Target, the Mrr-like N-terminal domain-containing restriction system protein from Streptosporangiales: MSFAEHIAPIFRAAMEILRDEERPLKPAEVRDAVEARVTIAPEHEAPNAHGQIRWHSQLGFRTGEAASIGWMTKRNGWAITETGIQALEDFPGDELYRALGREYVDGV

Starting binder, a nanobody numbered sequentially along its chain: QVQLQESGGGLVQAGGSLRLSCAASGNTSSIVRMGWYRQAPGKEREFVAGIDEEGSYEADSVKGRFTISRDNAKNTVYLQMNSLKPEDTAVYYCAAFSKDKNRLYWGQGTQVTVSS

Structure prediction before any mutation:
Amino acid sequence: MSFAEHIAPIFRAAMEILRDEERPLKPAEVRDAVEARVTIAPEHEAPNAHGQIRWHSQLGFRTGEAASIGWMTKRNGWAITETGIQALEDFPGDELYRALGREYVDGV
Amino acid sequence: QVQLQESGGGLVQAGGSLRLSCAASGNTSSIVRMGWYRQAPGKEREFVAGIDEEGSYEADSVKGRFTISRDNAKNTVYLQMNSLKPEDTAVYYCAAFSKDKNRLYWGQGTQVTVSS
Repeated sequence: MSFAEHIAPIFRAAMEILRDEERPLKPAEVRDAVEARVTIAPEHEAPNAHGQIRWHSQLGFRTGEAASIGWMTKRNGWAITETGIQALEDFPGDELYRALGREYVDGV
Repeated sequence: QVQLQESGGGLVQAGGSLRLSCAASGNTSSIVRMGWYRQAPGKEREFVAGIDEEGSYEADSVKGRFTISRDNAKNTVYLQMNSLKPEDTAVYYCAAFSKDKNRLYWGQGTQVTVSS
């Protein structure tokens, strides 16, 4: 059974947090802010097979993809770009996460 | 300038295991992310597993059954597939992202078929 959509609201919240801030944020600051806004199921709080908190590693991986397509930067903290702000407007709700996947595969 | 060669696909009965390999060659020094995608007939290509400097991640649909790893030289990634189900039947593609080229490179794909 697939849980493919659990990261979608987490990723959106992360991008919205970056949009609302005037400065780059450290990954831990973003994770703390996401936890205040999104309910994360217990199975995604547990370490994965590699000892990493599952939603932490997934967000790190997805923000890497987002940086690769120009939605954000990860140099000296995480920061959203104008293209990322436009993506938040163009893709409501969980469509943002689906757009990330398509844009990464098709655009790079 | 990057070539990816997959191997290890095939036909297996449900409950069985396969190990896929993907060897990268060419200008591999700028590769910062590698992973596996799969595409079943009539479906879009979907992420299966990935690995970068920050760690590794397997998709929700395969967590607990599939594990990605890579060799010490970081030019070869593996996908250990256990407890295979007919739903895992797909062509599996290796992908590598080059930061210097800002480009995602793909292998040719390897067929995995899981029979009931």

Nothing here rests on a binding measurement, as every structure and every effect is predicted.

## Candidate 1: N102G

What does the swap N102G, in the binder's CDR3, do to the starting design?

Prediction: It is expected to hurt badly. N102 only grazes the target's S68 and V108, yet with glycine the model cannot place the binder reliably. Such light contacts do not explain the loss, though glycine's flexibility may unsettle the loop. The starting design remains the incumbent, the best so far and the basis for the next swap.

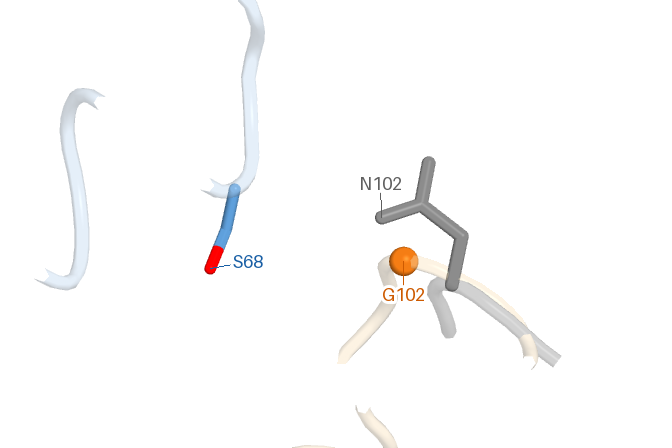
N102G is overlaid on the starting pose near target S68, with the old side chain gray, the new one orange and target residues blue. These views use one predicted model apiece and draw its polar contacts as dashes; a bond that most other predictions lack is treated as absent in the text.

## Candidate 2: G50D

How does the binder fare with G50D in CDR2?

Prediction: The calculation strongly disfavors it. G50 lies in light contact with the target's F61, and the aspartate variant has no dependable binding arrangement. There may be little room for a side chain here, and an aromatic ring is a poor neighbor for a buried negative charge. Glycine stays.

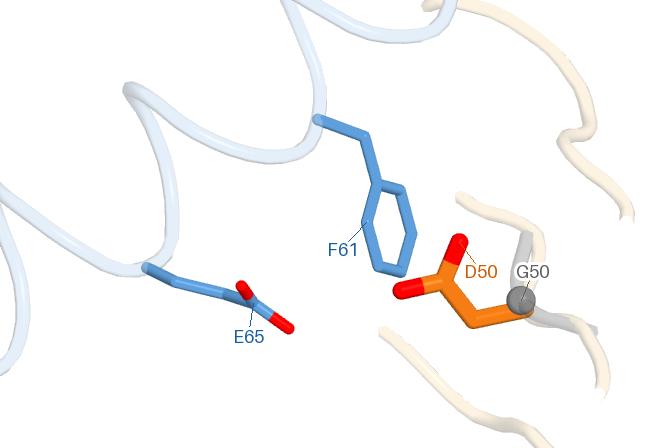
G50D is overlaid on the incumbent's pose, with target F61 and E65.

## Candidate 3: F97E

What follows from F97E in CDR3?

Prediction: This candidate is a poorer predicted binder. F97 rests against the target's S68, Y104 and V108. Glutamate keeps touching S68 and Y104 and adds a hydrogen bond to Y104, but gives up V108. Elsewhere, binder R33 loses its packing with target E65 and its hydrogen bond to S68, and binder E54 loses its backbone hydrogen bond to Q52. The new bond apparently cannot make up for removing a ring from this largely nonpolar patch, and F97 is kept.

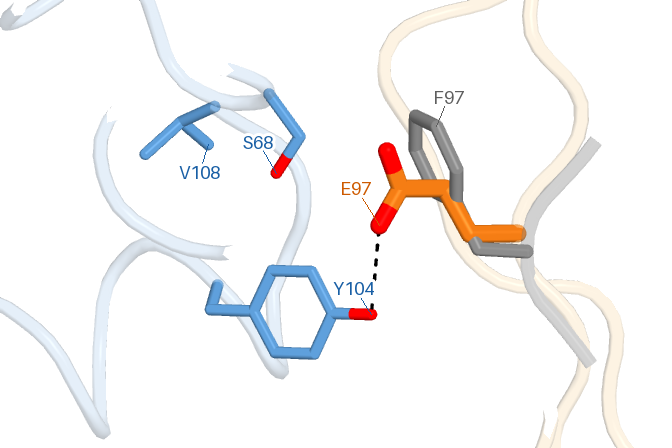
F97E is shown with target S68, Y104 and V108.

## Candidate 4: G55L

What is the effect of G55L in CDR2?

Prediction: It comes out ahead in the prediction. G55 makes only glancing contact with the target's Q52, whereas leucine settles against S57 and G60 on a target helix. These small residues probably leave an open surface that a larger side chain can cover. The gain comes even though the binder's F97 and L104 both lose contact with target V108. The L55 design becomes the incumbent.

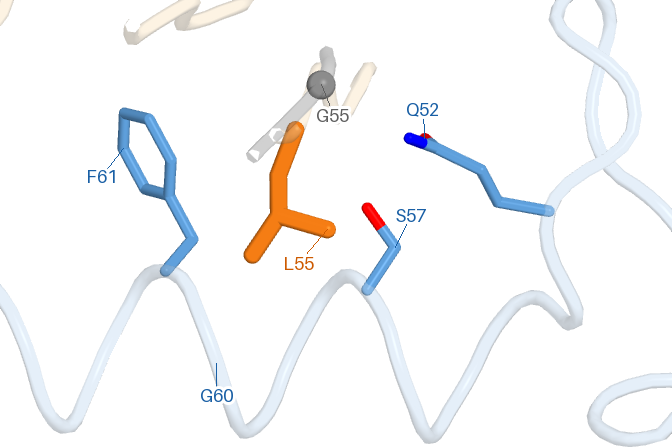
G55L is shown with target Q52, S57, G60 and F61.

## Candidate 5: Y57G

Where does Y57G, also in CDR2, leave the design?

Prediction: It falls far behind in the prediction. Binder Y57 lies against the target's R54 and Q58 and hydrogen-bonds to Q58, while glycine merely brushes N48, H50, S57 and F61. The backbone hydrogen bond from binder E58 to R54 also goes, as does the packing of binder R33 with target E65 and of binder F97 with target Y104. New contacts from the binder's Y37 and L55 do not compensate, which suggests that the tyrosine helps seat the whole interface. The incumbent stands.

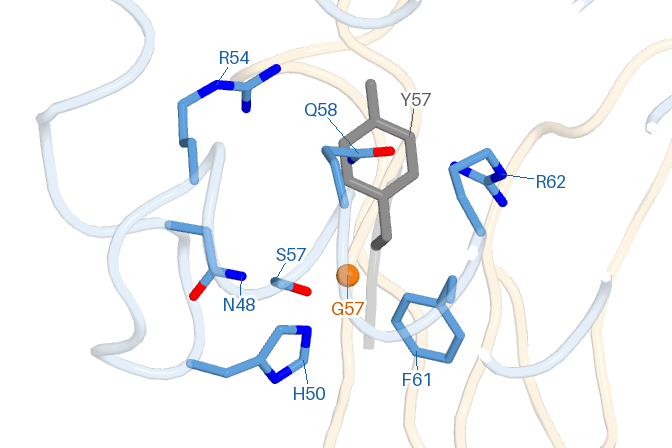
Y57G is shown with nearby target residues, including R54, S57, Q58 and F61.

## Candidate 6: G50R

What happens with G50R in CDR2?

Prediction: The swap is predicted to be severely damaging. The faint contact between G50 and the target's F61 gives way to a complex that cannot be modelled with confidence. Since both charges have now fared badly here, lack of space, or the cost of burying any charge, is a likelier cause than the sign of the charge. G50 is retained.

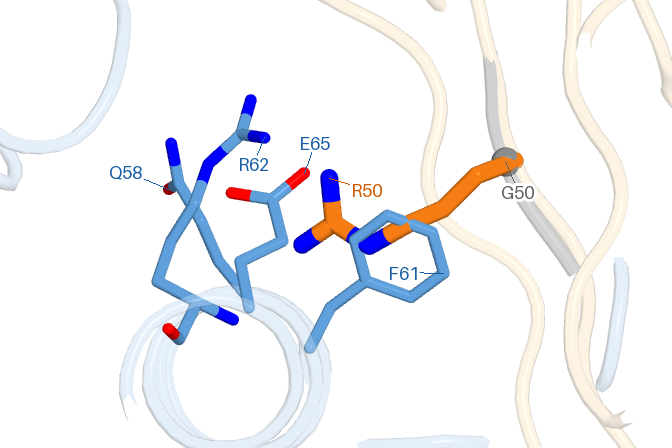
G50R is overlaid on the incumbent's pose, with target Q58, F61, R62 and E65.

## Candidate 7: Y57K

How does Y57K compare with the incumbent?

Prediction: It is a much poorer predicted binder. The tyrosine's contacts with the target's R54 and Q58 are replaced by no trustworthy arrangement at all. Lysine lacks the flat ring and would bring a positive charge near the target's R54 and R62, so repulsion may add to the lost packing. Y57 stays.

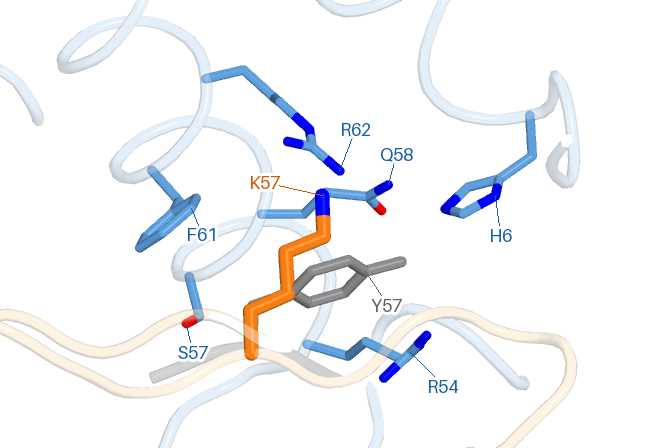
Y57K is overlaid on the incumbent's pose, with target residues including R54, Q58 and R62.

## Candidate 8: M34N

What does M34N do in CDR1?

Prediction: It is predicted to be tolerated, with little change either way. M34 has no consistent contact with the target, and asparagine only skims F61. Binder F97 regains contact with target V108, without evident benefit. Position 34 usually faces a nanobody's core, so a neutral result at the interface says little about the stability of the fold. The swap is not carried forward.

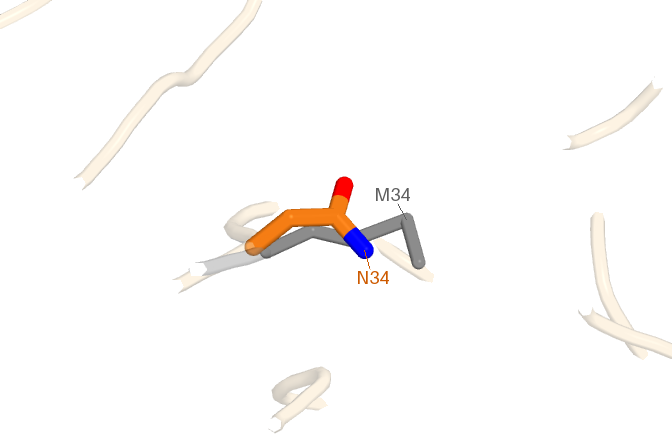
M34N is shown with no target residue close enough to be drawn.

## Candidate 9: I51V

What comes of I51V in CDR2?

Prediction: The candidate comes out about level in the prediction. Isoleucine and valine each make only marginal contact with the target's F61. Both are branched and hydrophobic, and the extra carbon of isoleucine seems to do little for the interface. The incumbent keeps I51.

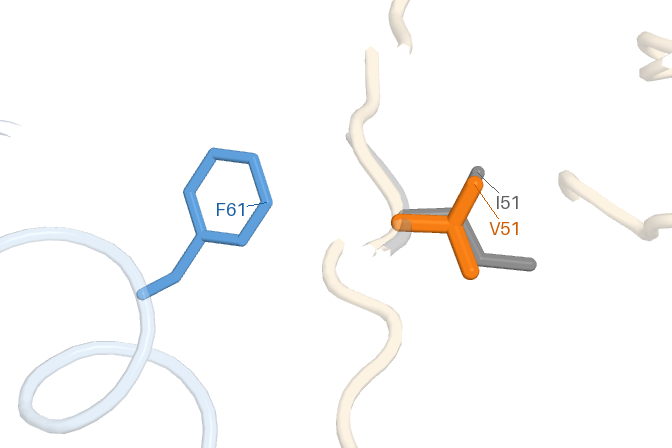
I51V is shown with target F61.

## Candidate 10: Y57E

How does the design respond to Y57E?

Prediction: The calculation disfavors it. Glutamate keeps contact with the target's Q58, touches F61 and forms a salt bridge with R62, but loses the tyrosine's packing with R54 and hydrogen bond to Q58. Binder R33 changes partners too, trading its hold on target G64 and S68 for a salt bridge with E65 and an unfavorable approach to the positive R62.

Charge pairing may explain why glutamate costs less than glycine or lysine at position 57. It still does not match the tyrosine, which stays.

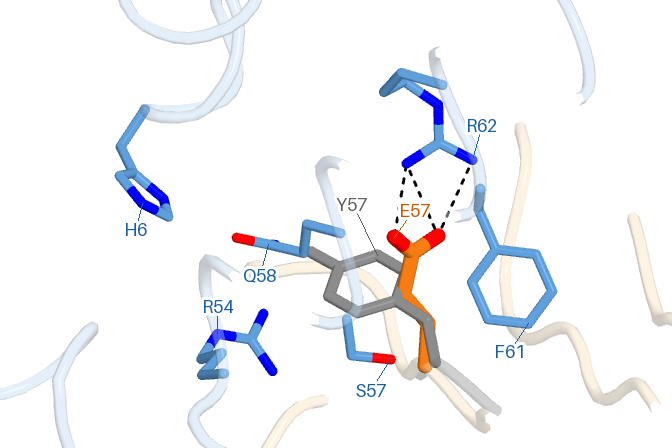
Y57E is shown with target residues including R54, Q58, F61 and R62.

## Candidate 11: R33D

What is the result of R33D in CDR1?

Prediction: This swap is expected to hurt greatly. R33 lies along the target's F61, G64 and E65, and hydrogen-bonds to S68, Y104 and the backbone of G64. With aspartate, the model finds no convincing placement. The short acid lacks arginine's reach and hydrogen-bond donors, and would probably be repelled by E65. R33 is kept.

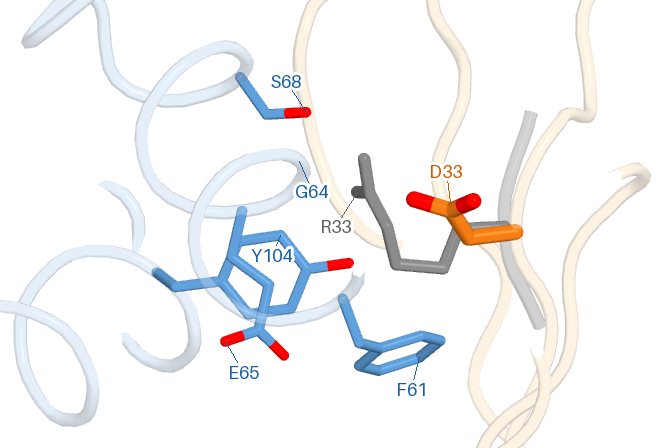
R33D is overlaid on the incumbent's pose, with target F61, G64, E65, S68 and Y104.

## Candidate 12: D52M

What does D52M bring to CDR2?

Prediction: It is strongly disfavored by the calculation. D52 has only a slight contact with the target's F61, and methionine leaves the binder's position uncertain. That contact alone does not account for the result. Aspartate may support the loop's shape, or the longer methionine may crowd the interface. The incumbent is unchanged.

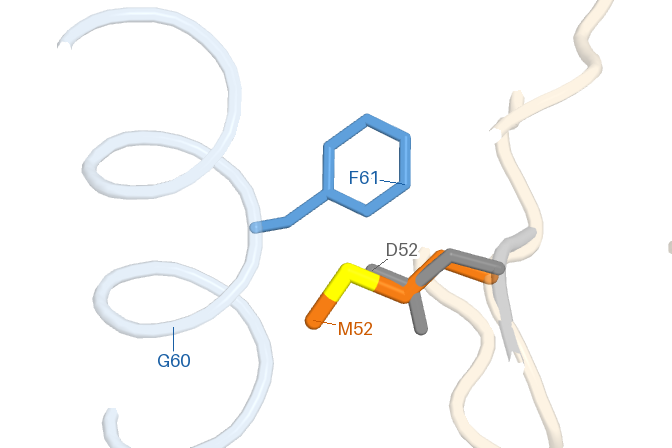
D52M is overlaid on the incumbent's pose, with target G60 and F61.

## Candidate 13: L55Y

How does L55Y in CDR2 turn out?

Prediction: The swap is predicted to be advantageous. Tyrosine keeps leucine's contacts with the target's S57 and G60 and extends them to F61. Binder E58 also gains a hydrogen bond to target H50. The broad ring probably covers the helix surface more fully and gives F61 an aromatic partner. The Y55 design takes over as the incumbent.

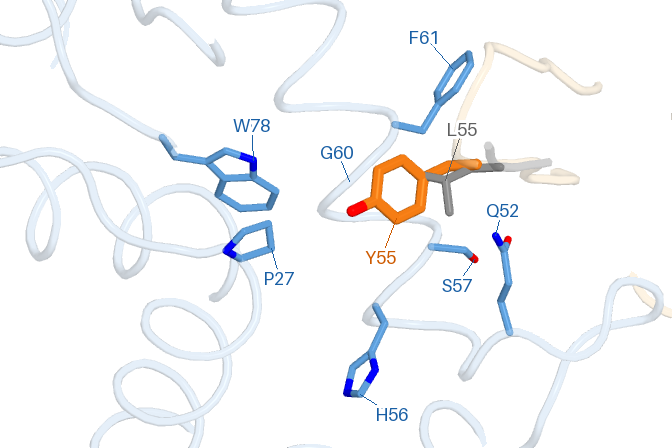
L55Y is shown with target residues including S57, G60, F61 and W78.

## Candidate 14: G50R

What does G50R do now that the binder carries Y55?

Prediction: It again comes out far behind in the prediction. G50 still just grazes the target's F61, and arginine again yields no reliable complex. The change at position 55 has apparently made no room for a long, charged side chain here, so glycine remains.

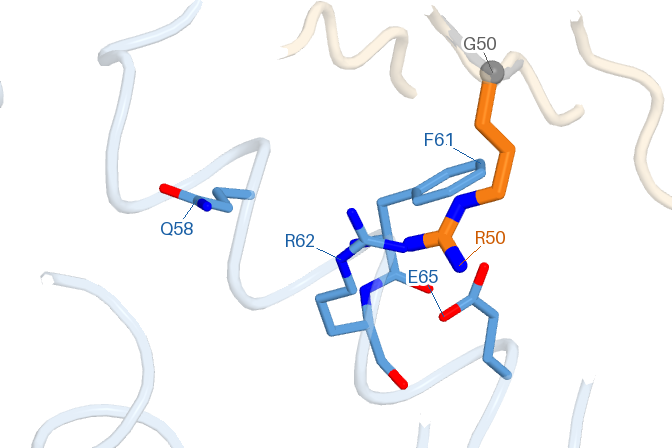
G50R is overlaid on the pose of the Y55 design, with target Q58, F61, R62 and E65.

## Candidate 15: R33W

What happens with R33W in CDR1?

Prediction: Tryptophan is predicted to be highly damaging. In the incumbent, R33 nestles against the target's F61, G64, E65 and Y104 while hydrogen-bonding to G64, S68 and Y104. The variant cannot be positioned with any certainty. Bulk alone seems insufficient, as a rigid, neutral ring is unlikely to reproduce the bonds made by arginine's charged tip. R33 stays.

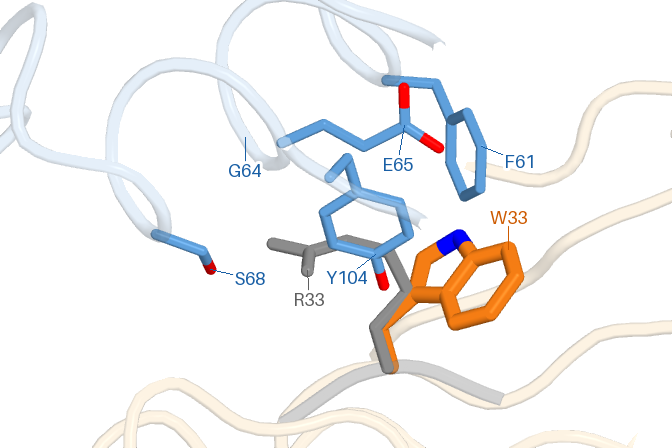
R33W is overlaid on the incumbent's pose, with target F61, G64, E65, S68 and Y104.

## Candidate 16: F97Y

How does F97Y in CDR3 compare?

Prediction: It is expected neither to help nor to hurt appreciably. Tyrosine preserves the contacts with the target's S68 and Y104 and also reaches V108. A hydrogen bond to target H50 passes from binder E58 to S56, and binder R33 no longer leans on Y104. Alongside F97E, this suggests that the ring is what matters and the hydroxyl is optional. The incumbent keeps F97.

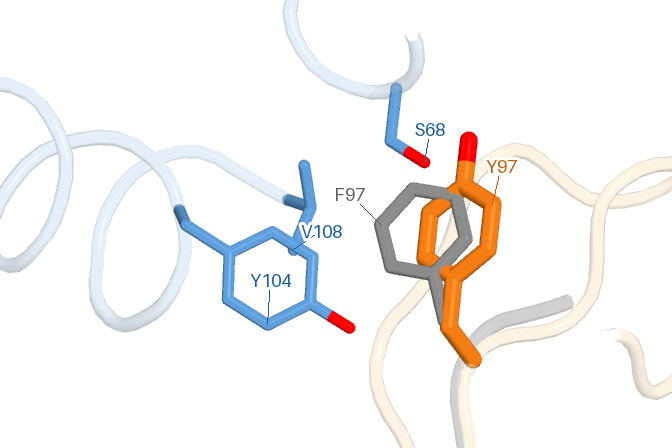
F97Y is shown with target S68, Y104 and V108.

## Candidate 17: R33S

What is the effect of R33S?

Prediction: This candidate is a far poorer predicted binder. Serine retains only a trace of contact with the target's F61 and none of arginine's hydrogen bonds. The binder shifts, so that its Y55 leaves target G60 and F61, and its Y37 moves from V105 to E65 and Y104. With acidic, aromatic and small polar replacements all faring badly, arginine's combination of length, charge and donors appears to hold the binder in place. It is retained.

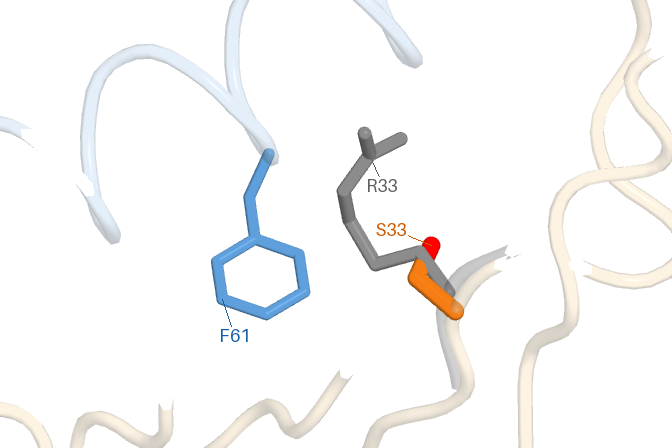
R33S is shown with target F61, with the incumbent overlaid on the variant's pose.

## Candidate 18: Y55H

Where does Y55H leave the design?

Prediction: The calculation disfavors it by a wide margin. Y55 covers the target's S57, G60 and F61, while histidine gives no credible placement. Its smaller, more polar ring may suit this surface poorly. Lost packing cannot be the whole explanation, because the starting design holds its place with only glycine here. Y55 stays.

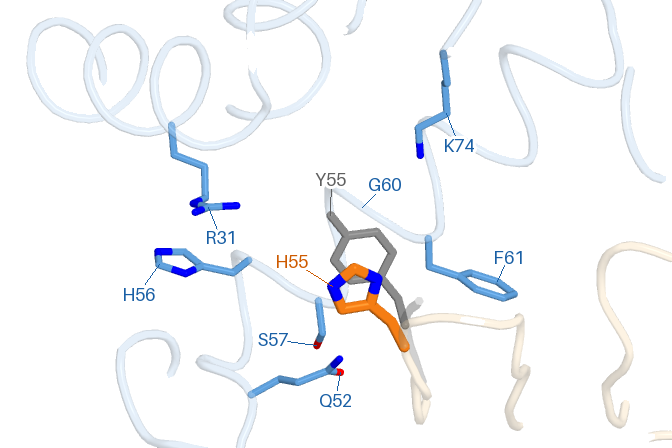
Y55H is overlaid on the incumbent's pose, with target residues including S57, G60, F61 and K74.

## What the target wants

The best design overall is candidate 13, which differs from the start only by G55Y, reached by way of leucine. It is a far better predicted binder than the starting design, and its interface is modelled with confidence.

Final sequence: QVQLQESGGGLVQAGGSLRLSCAASGNTSSIVRMGWYRQAPGKEREFVAGIDEEYSYEADSVKGRFTISRDNAKNTVYLQMNSLKPEDTAVYYCAAFSKDKNRLYWGQGTQVTVSS

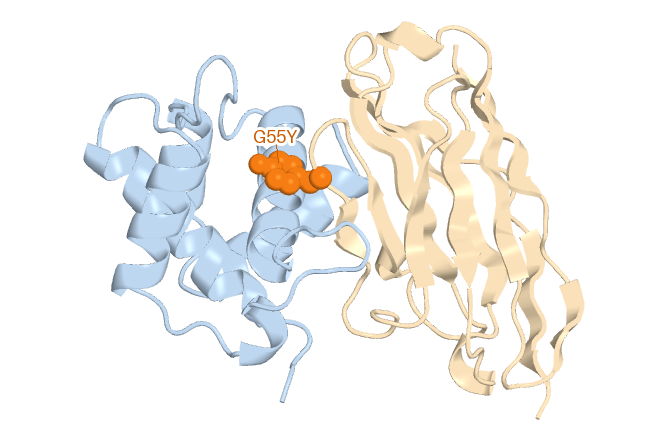
The whole final complex is shown with the target pale blue, the binder pale orange and the side chain that differs from the start as orange spheres.

The predictions favor a binder that surrounds the target's helical stretch from R54 to S68, with F61 at its center. At binder position 33 they favor arginine, bonding to target G64, S68 and Y104. Position 55 does best with a large, mostly nonpolar side chain over target S57, G60 and F61, with tyrosine ahead of leucine. Position 57 prefers tyrosine against target R54 and Q58, and position 97 takes either phenylalanine or tyrosine against target S68 and Y104.

Other modelled contacts were not tested by swaps. Binder F47 meets target F61 and R62, binder Y37 meets target V105, and binder D60 forms a salt bridge with target R54. Binder S56 and E58 add hydrogen bonds around the target's H50 loop.

The predictions argue against replacing R33, putting histidine at 55, or trading the rings at 57 and 97 for charged side chains, even when a new polar bond forms. They also favor keeping the binder's G50, D52 and N102, where the swaps tried are very costly although these residues hardly contact the target.